Computational redesign of a minibinder against a pyrin domain-containing protein

The target is a pyrin domain-containing protein from the fish Cyprinodon variegatus.

Target sequence: MYSEENLSDFMDELTDDEFRRFKWHLKKETWNNIPPIKQAQLDKCDRLDTVDLMVQKYQLSGAATVMGIILEKQSRNDLINQTVSNLSPTRPI

Starting minibinder: SPDEAAADILQLVNNTIDQQTKKAIKKAKSKKQKKQLQKAKKIVKKAAKKKIKKAKKKGKLNPFPFLVFALSLMRVLFSKIFSQ

All structures and binding effects described here are computed; however plausible, they are predictions and not measurements.

Trial 1. The mutation is S to H at position 72, on the binder's third helix, tested in the starting design, which serves as the first reference. It is predicted to be neutral, and the reference stays. S72 only grazes target E72, whereas H72 lies against it, and binder R75 adds packing on the same glutamate as the pose shifts. These extra contacts bring no predicted gain, perhaps because R75 already forms a salt bridge with E72 in the reference.

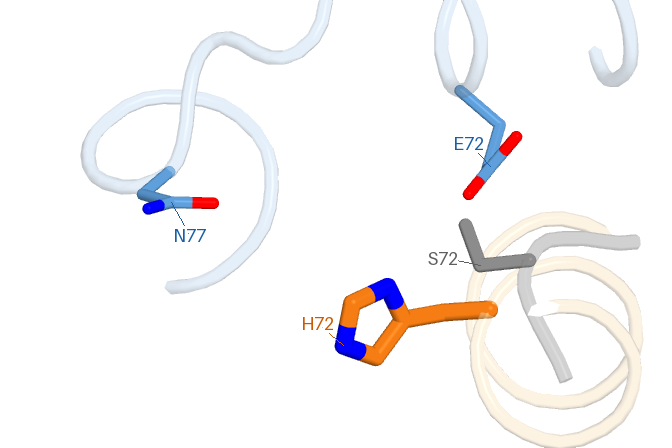
Close-up of S72H near target E72 and N77, with the old side chain in gray, the new one in orange and the target's residues in blue. Each close-up shows one of several predicted models, with close polar atoms joined by dashes; the description keeps to bonds found in a majority of the models.

Trial 2. Two third-helix mutations are made together: L to K at position 67 and L to Y at position 71. The pair is predicted to be strongly deleterious and is dropped. In the reference, L67 packs on target G68, and L71 covers G68, I69 and E72. The variant has no reliably predicted pose, so its new contacts cannot be read. A plausible reason is that a charged lysine and a bulky tyrosine replace two greasy side chains at a close contact, but the trial does not separate them.

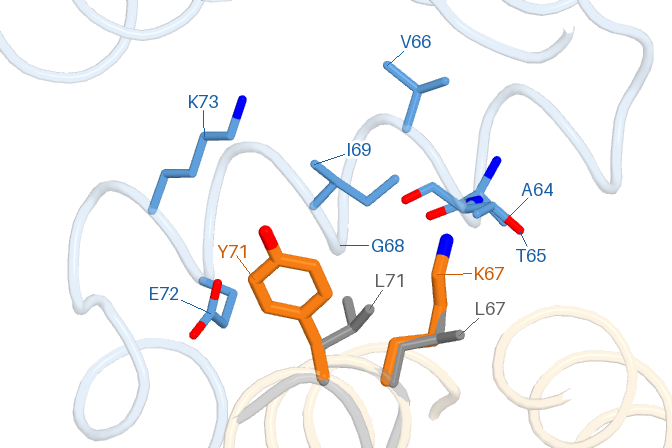
Close-up of L67K and L71Y, with the variant laid onto the earlier design's pose, near target G68, I69 and E72.

Trial 3. Here P becomes L at position 65 and L becomes F at position 71, both on the third helix. The double mutant ranks far lower than the reference, which is kept. P65 has no lasting contact with the target at this stage, while L71 packs on target G68, I69 and E72. Again the model settles on no dependable pose. Phenylalanine may be too large for the space L71 fills, although the change at position 65 could also contribute.

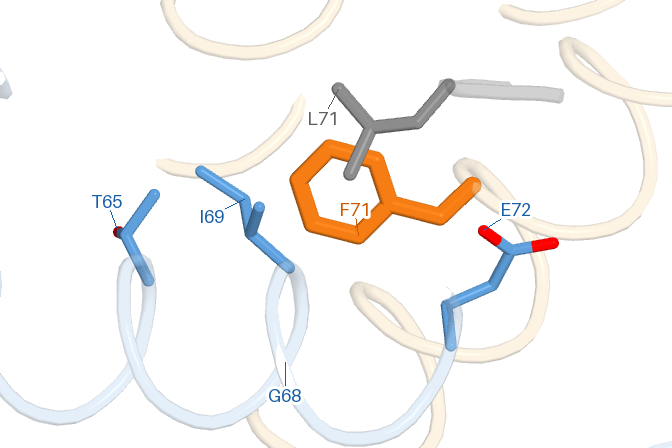
Close-up of L71F near target T65, G68, I69 and E72.

Trial 4. The mutations are K to Q at position 51, on the second helix, and F to I at position 64, at the start of the third. Together they are predicted to be strongly beneficial, and the double mutant becomes the reference. Position 51 touches nothing on the target before or after. I64 keeps all four of F64's partners, target L7, F10, A64 and M67, while the pose shifts. Binder N62 now hydrogen-bonds to the backbone of target N6 and packs on it, as does P63. The smaller isoleucine may permit this closer approach, but the two mutations are not tested apart.

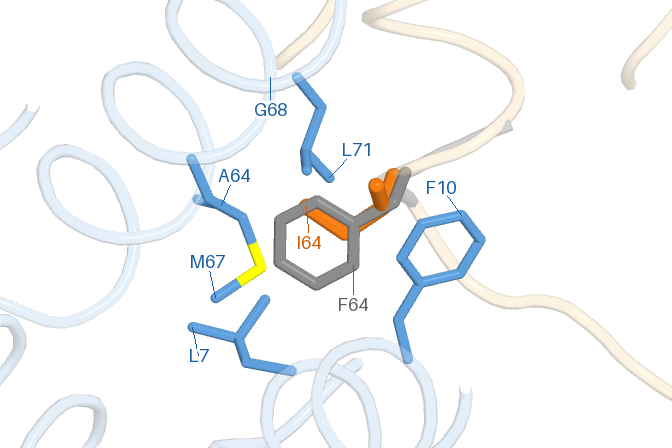
Close-up of F64I, with the old binder laid onto the new pose, near target L7, F10, A64 and M67.

Trial 5. S to R at position 72 revisits the third-helix site of trial 1, now in the improved design. It is predicted to be beneficial, and R72 is carried forward. S72 makes slight contact with target E72; R72 touches both E72 and S75, still lightly. With so little change in contact, the likeliest contribution is the arginine's positive charge close to the negative E72, though no salt bridge is modelled between them.

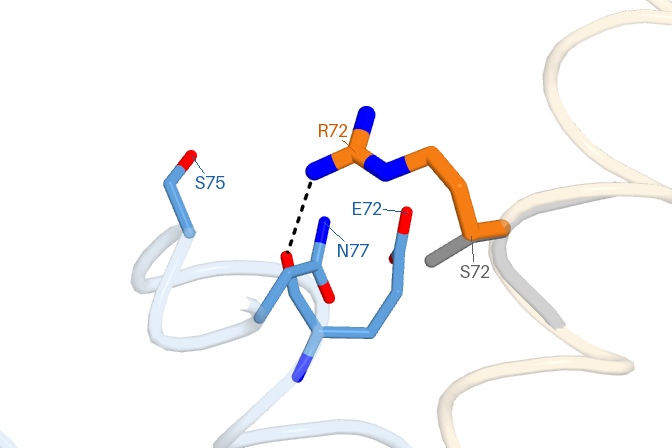
Close-up of S72R, with the old binder laid onto the new pose, near target E72, S75 and N77.

Trial 6. Position 65 changes from P to Y. The mutation is predicted to be neutral, so P65 remains in the reference. P65 packs on target F10. Y65 keeps that contact and reaches the target's C-terminal stretch, packing on L87, S88 and P89 and hydrogen-bonding to the backbone of L87. Meanwhile the pose shifts and binder V68 loses its packing on target E72. The new contacts may simply be offset by that loss and by the cost of ordering a large side chain.

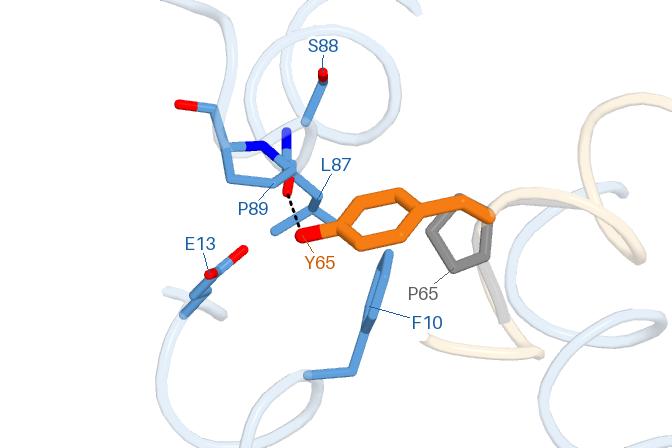
Close-up of P65Y, with the old binder laid onto the new pose, near target F10, L87, S88 and P89.

Trial 7. I to L at position 64 is combined with V to F at position 68, one helical turn further along. The pair is predicted to be deleterious, and neither mutation is kept. L64 still meets target L7, F10 and M67 but loses A64. V68 packs on target G68 and E72; F68 gives up G68 and lies on L71, E72 and S75 instead. Leucine differs from isoleucine in shape rather than size, and phenylalanine is much larger than valine, so a poorer fit at either site could explain the drop.

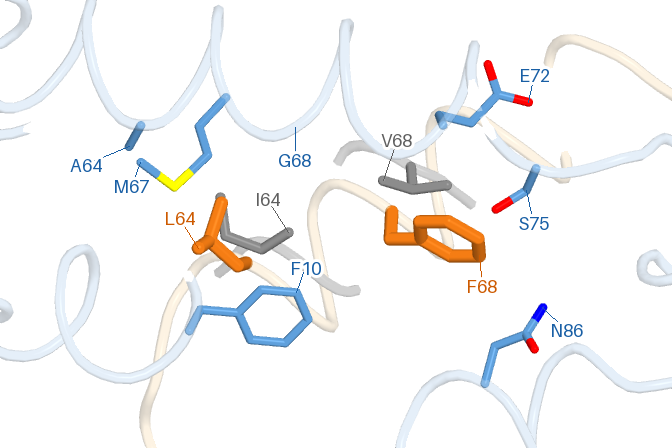
Close-up of I64L and V68F near target F10, A64, G68, E72 and S75.

Trial 8. The mutation is A to K at position 47, on the second helix. It ranks level with the reference, which is unchanged. Neither side chain makes a lasting contact with the target. The pose shifts a little, and binder D8 loses its hydrogen bond to the backbone of target M1. The neutral result fits a position outside the main interface, and suggests that this one hydrogen bond has little weight in the prediction.

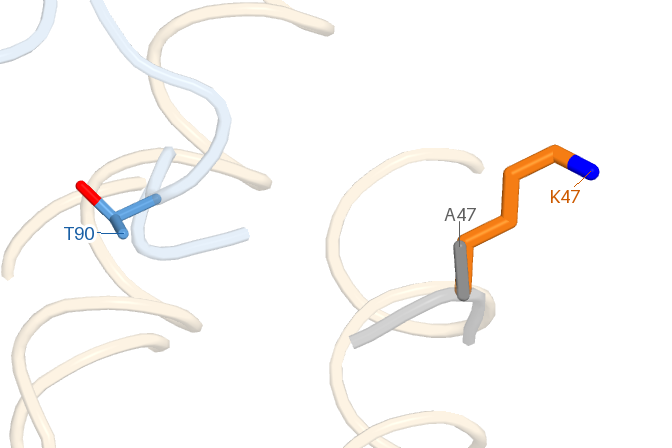
Close-up of A47K near target T90.

Trial 9. V to A at position 68 trims a side chain in the middle of the third helix's contact surface. The prediction is neutral, and V68 stays. A68 packs on target L71 and E72, where V68 packs on G68 and E72. Elsewhere, the backbone of binder L61 gains a hydrogen bond to target N6, while D8 and T16 lose theirs to M1 and T65, and I64 no longer packs on A64. Gains and losses may balance; the contacts alone do not settle it.

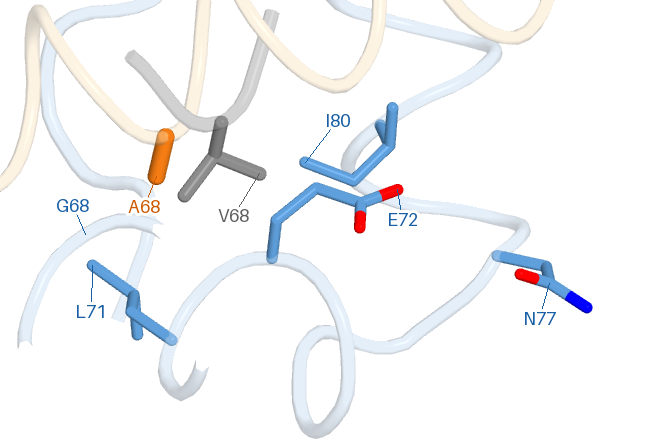
Close-up of V68A near target G68, L71 and E72.

Trial 10. L to I at position 12, on the first helix, is paired with R to F at position 72. The double mutant ranks far lower and is discarded. I12 keeps the packing of L12 on target Y2 and S61. F72 changes more: it leaves E72 and S75 and packs on target I80 and V84. The pose shifts, D8 loses its hydrogen bond to M1, and P63 loses N6. Losing the positive charge beside E72 may matter, but a contribution from position 12 cannot be excluded.

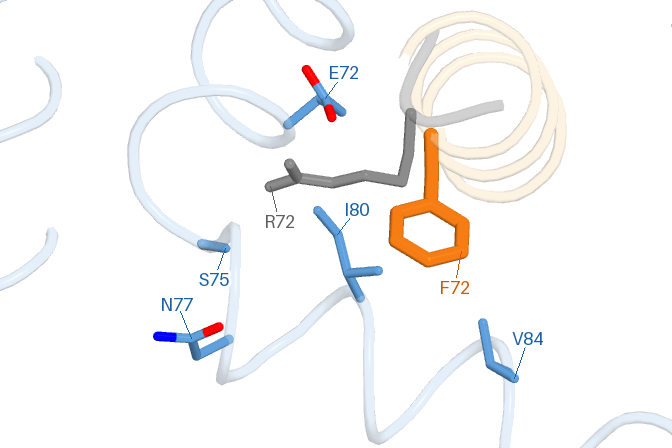
Close-up of R72F near target E72, S75, I80 and V84.

Trial 11. Two third-helix arginines are replaced: R to Q at position 72 and R to K at position 75. Together they are predicted to be deleterious, and both arginines are retained. Q72 packs on target E72 but has no charge to offer it. K75 preserves the salt bridge with E72 but not the packing that R75 adds, and V68 also loses contact with that glutamate. Weaker charge pairing around E72 is a reasonable explanation, with the two contributions unresolved.

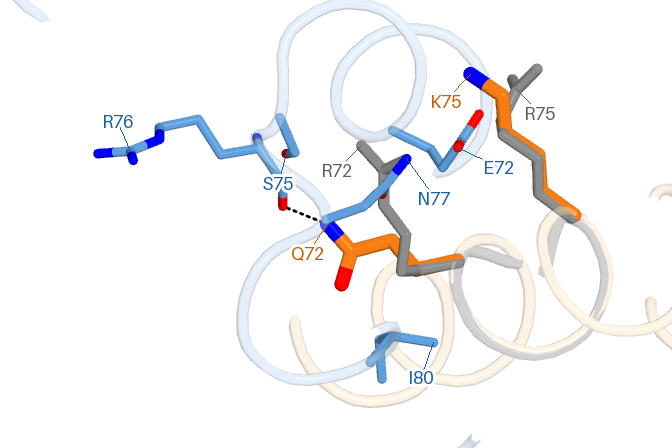
Close-up of R72Q and R75K, with the old binder laid onto the new pose, near target E72, S75 and N77.

Trial 12. Q to M at position 51, on the second helix, accompanies N to H at position 62, in the loop before the third. The pair ranks lower than the reference and is not adopted. H62 reproduces the contacts of N62: a hydrogen bond to the backbone of target N6, and packing on N6 and F10. M51 only brushes target V84. The losses lie elsewhere, as D8 releases M1 and Y2 and P63 releases N6. Histidine's larger ring may disturb its surroundings, though methionine could be responsible instead.

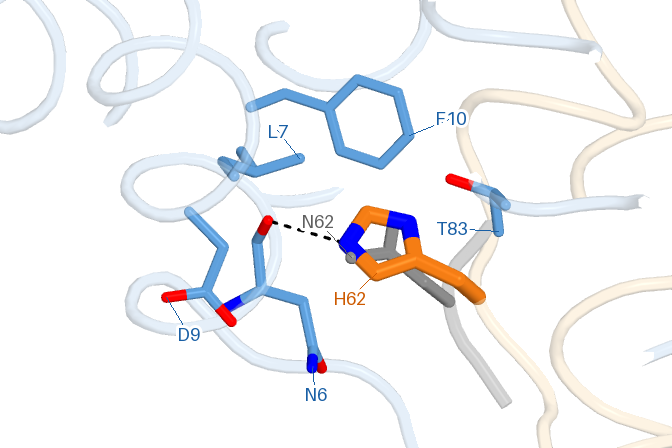
Close-up of N62H near target N6, D9 and F10.

Trial 13. Neighboring positions change together, I to Y at 64 and P to N at 65. The prediction is strongly deleterious, and the reference stands. I64 sits among target L7, F10, A64 and M67, and P65 rests on F10. No trustworthy pose emerges for the variant, so the replacement contacts are unknown. A bulky, partly polar tyrosine in a greasy site and a polar asparagine beside F10 are both plausible causes.

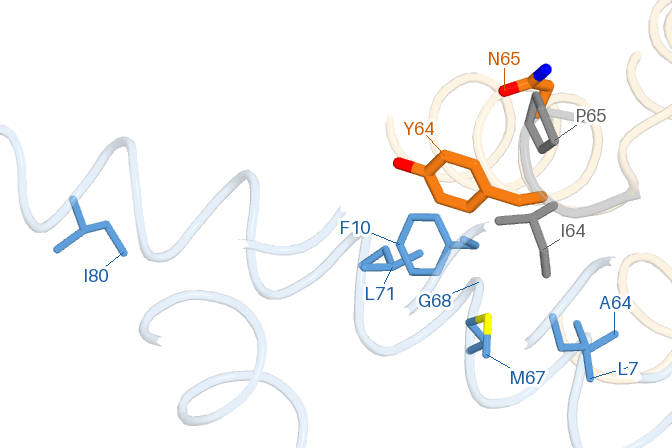
Close-up of I64Y and P65N near target L7, F10, A64 and M67.

Trial 14. K to I at position 46, on the second helix, is tested with P to A at position 65. The combination is predicted to be deleterious and goes no further. Position 46 has no lasting target contact with either residue. At position 65 the smaller alanine only skims target F10, where proline packs, and D8 loses its packing on Y2 as the pose shifts. Reduced cover over F10 may account for the result, but K46I is not ruled out.

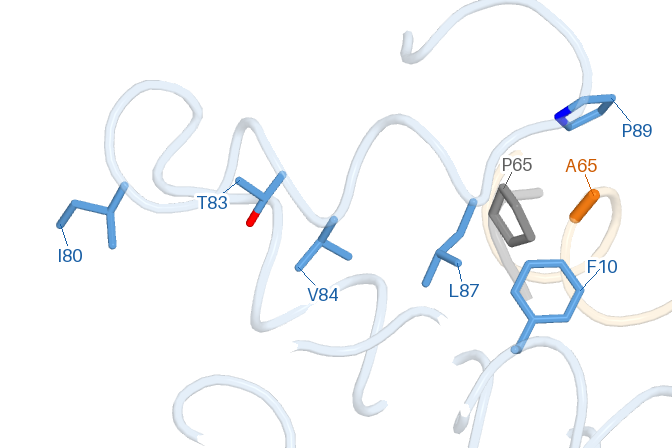
Close-up of P65A near target F10, V84 and L87.

Trial 15. The mutations are Q to H at position 20, on the first helix, and L to I at position 67, on the third. They are predicted to be deleterious as a pair, so Q20 and L67 remain. Both new residues contact at least as much as the old: H20 packs on target I69, which Q20 only grazes, and I67 adds G68 to A64. However, R75 loses its packing on E72. The local contacts do not explain the lower rank.

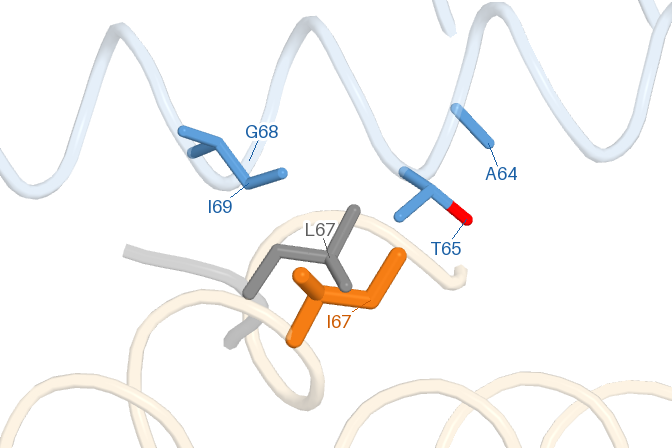
Close-up of L67I near target A64, T65, G68 and I69.

Trial 16. K to S at position 58 removes a positive charge near the end of the second helix. It is predicted to be neutral, and K58 is kept. Neither residue has a lasting contact with the target, and the only recorded loss is D8's hydrogen bond to M1. The result is what one expects where a side chain stands clear of the interface.

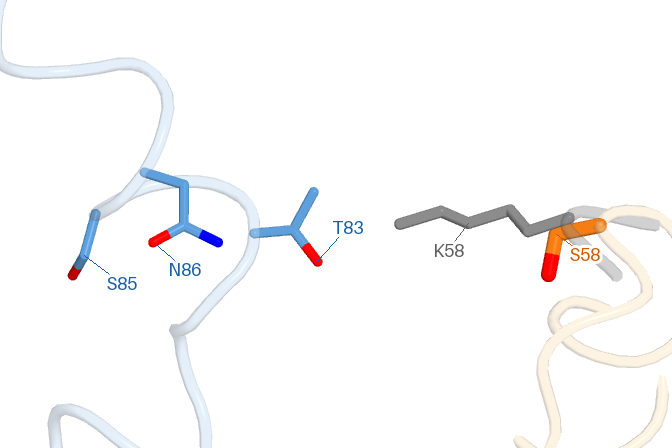
Close-up of K58S near target T83, S85 and N86.

Trial 17. Two arginines enter the first helix, L to R at position 12 and Q to R at position 19. The double mutant is predicted to be strongly deleterious, and the reference is unchanged. L12 packs on target Y2 and S61, and Q19 lightly touches W31 and T65. In the variant the binder adopts a different pose: R12 forms a salt bridge with target E18 and hydrogen-bonds to the backbone of E13, while R19 pairs with E13. The added positive charges probably favor these acidic residues over the original site.

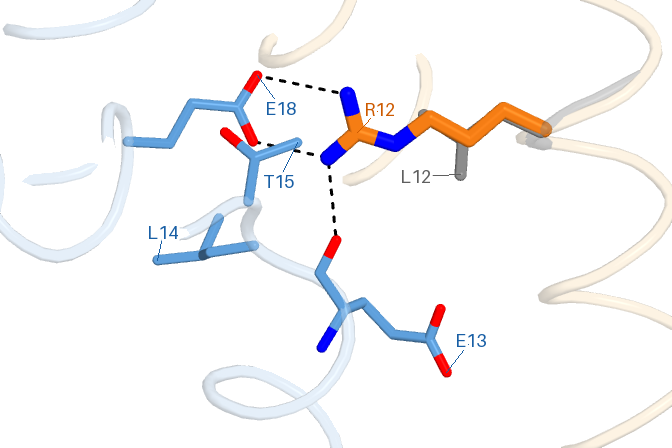
Close-up of L12R, with the old binder laid onto the new pose, near target E13, L14 and E18.

The overall best is therefore the design from trial 5, carrying K51Q, F64I and S72R, and it ranks far higher than the starting design.

Final minibinder: SPDEAAADILQLVNNTIDQQTKKAIKKAKSKKQKKQLQKAKKIVKKAAKKQIKKAKKKGKLNPIPFLVFALRLMRVLFSKIFSQ

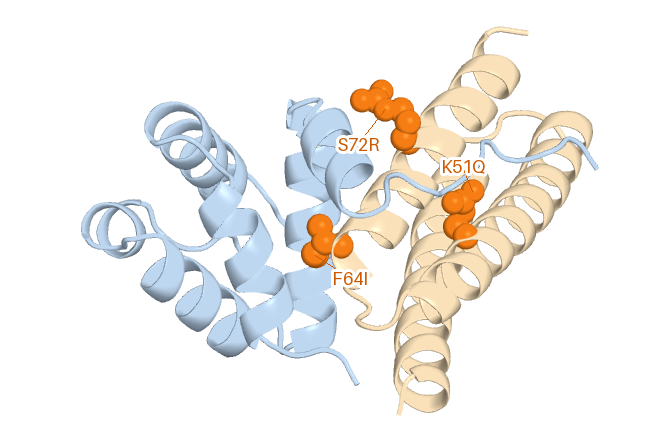
The whole final complex, with the target in pale blue, the binder in pale orange, and the side chains that differ from the start as orange spheres.

The predictions favor a binder whose third helix presents a compact greasy face to this target, with positive charge at its edge. Position 64 carries much of that face, among target L7, F10, A64 and M67; isoleucine is the preferred choice there, while the leucine and tyrosine variants rank lower, each alongside a second mutation. Leucines at 67 and 71 serve the surface around A64, G68 and I69, and every replacement tried there ranks lower, always in a pair. Position 68 tolerates alanine, whereas phenylalanine appears only in a losing pair. At 65, proline or tyrosine can cover F10.

Near target E72, arginine suits positions 72 and 75, with the benefit at 72 seen in a single mutation. In the loop, N62 is best left in place beside N6. On the first helix, L12 meets Y2 and S61, and introducing arginines there risks drawing the binder to another acidic patch. Positions 47 and 58, away from the interface, have little predicted effect. The main things to avoid are oversized or charged side chains within the greasy face, and the assumption that more contacts always mean a better rank.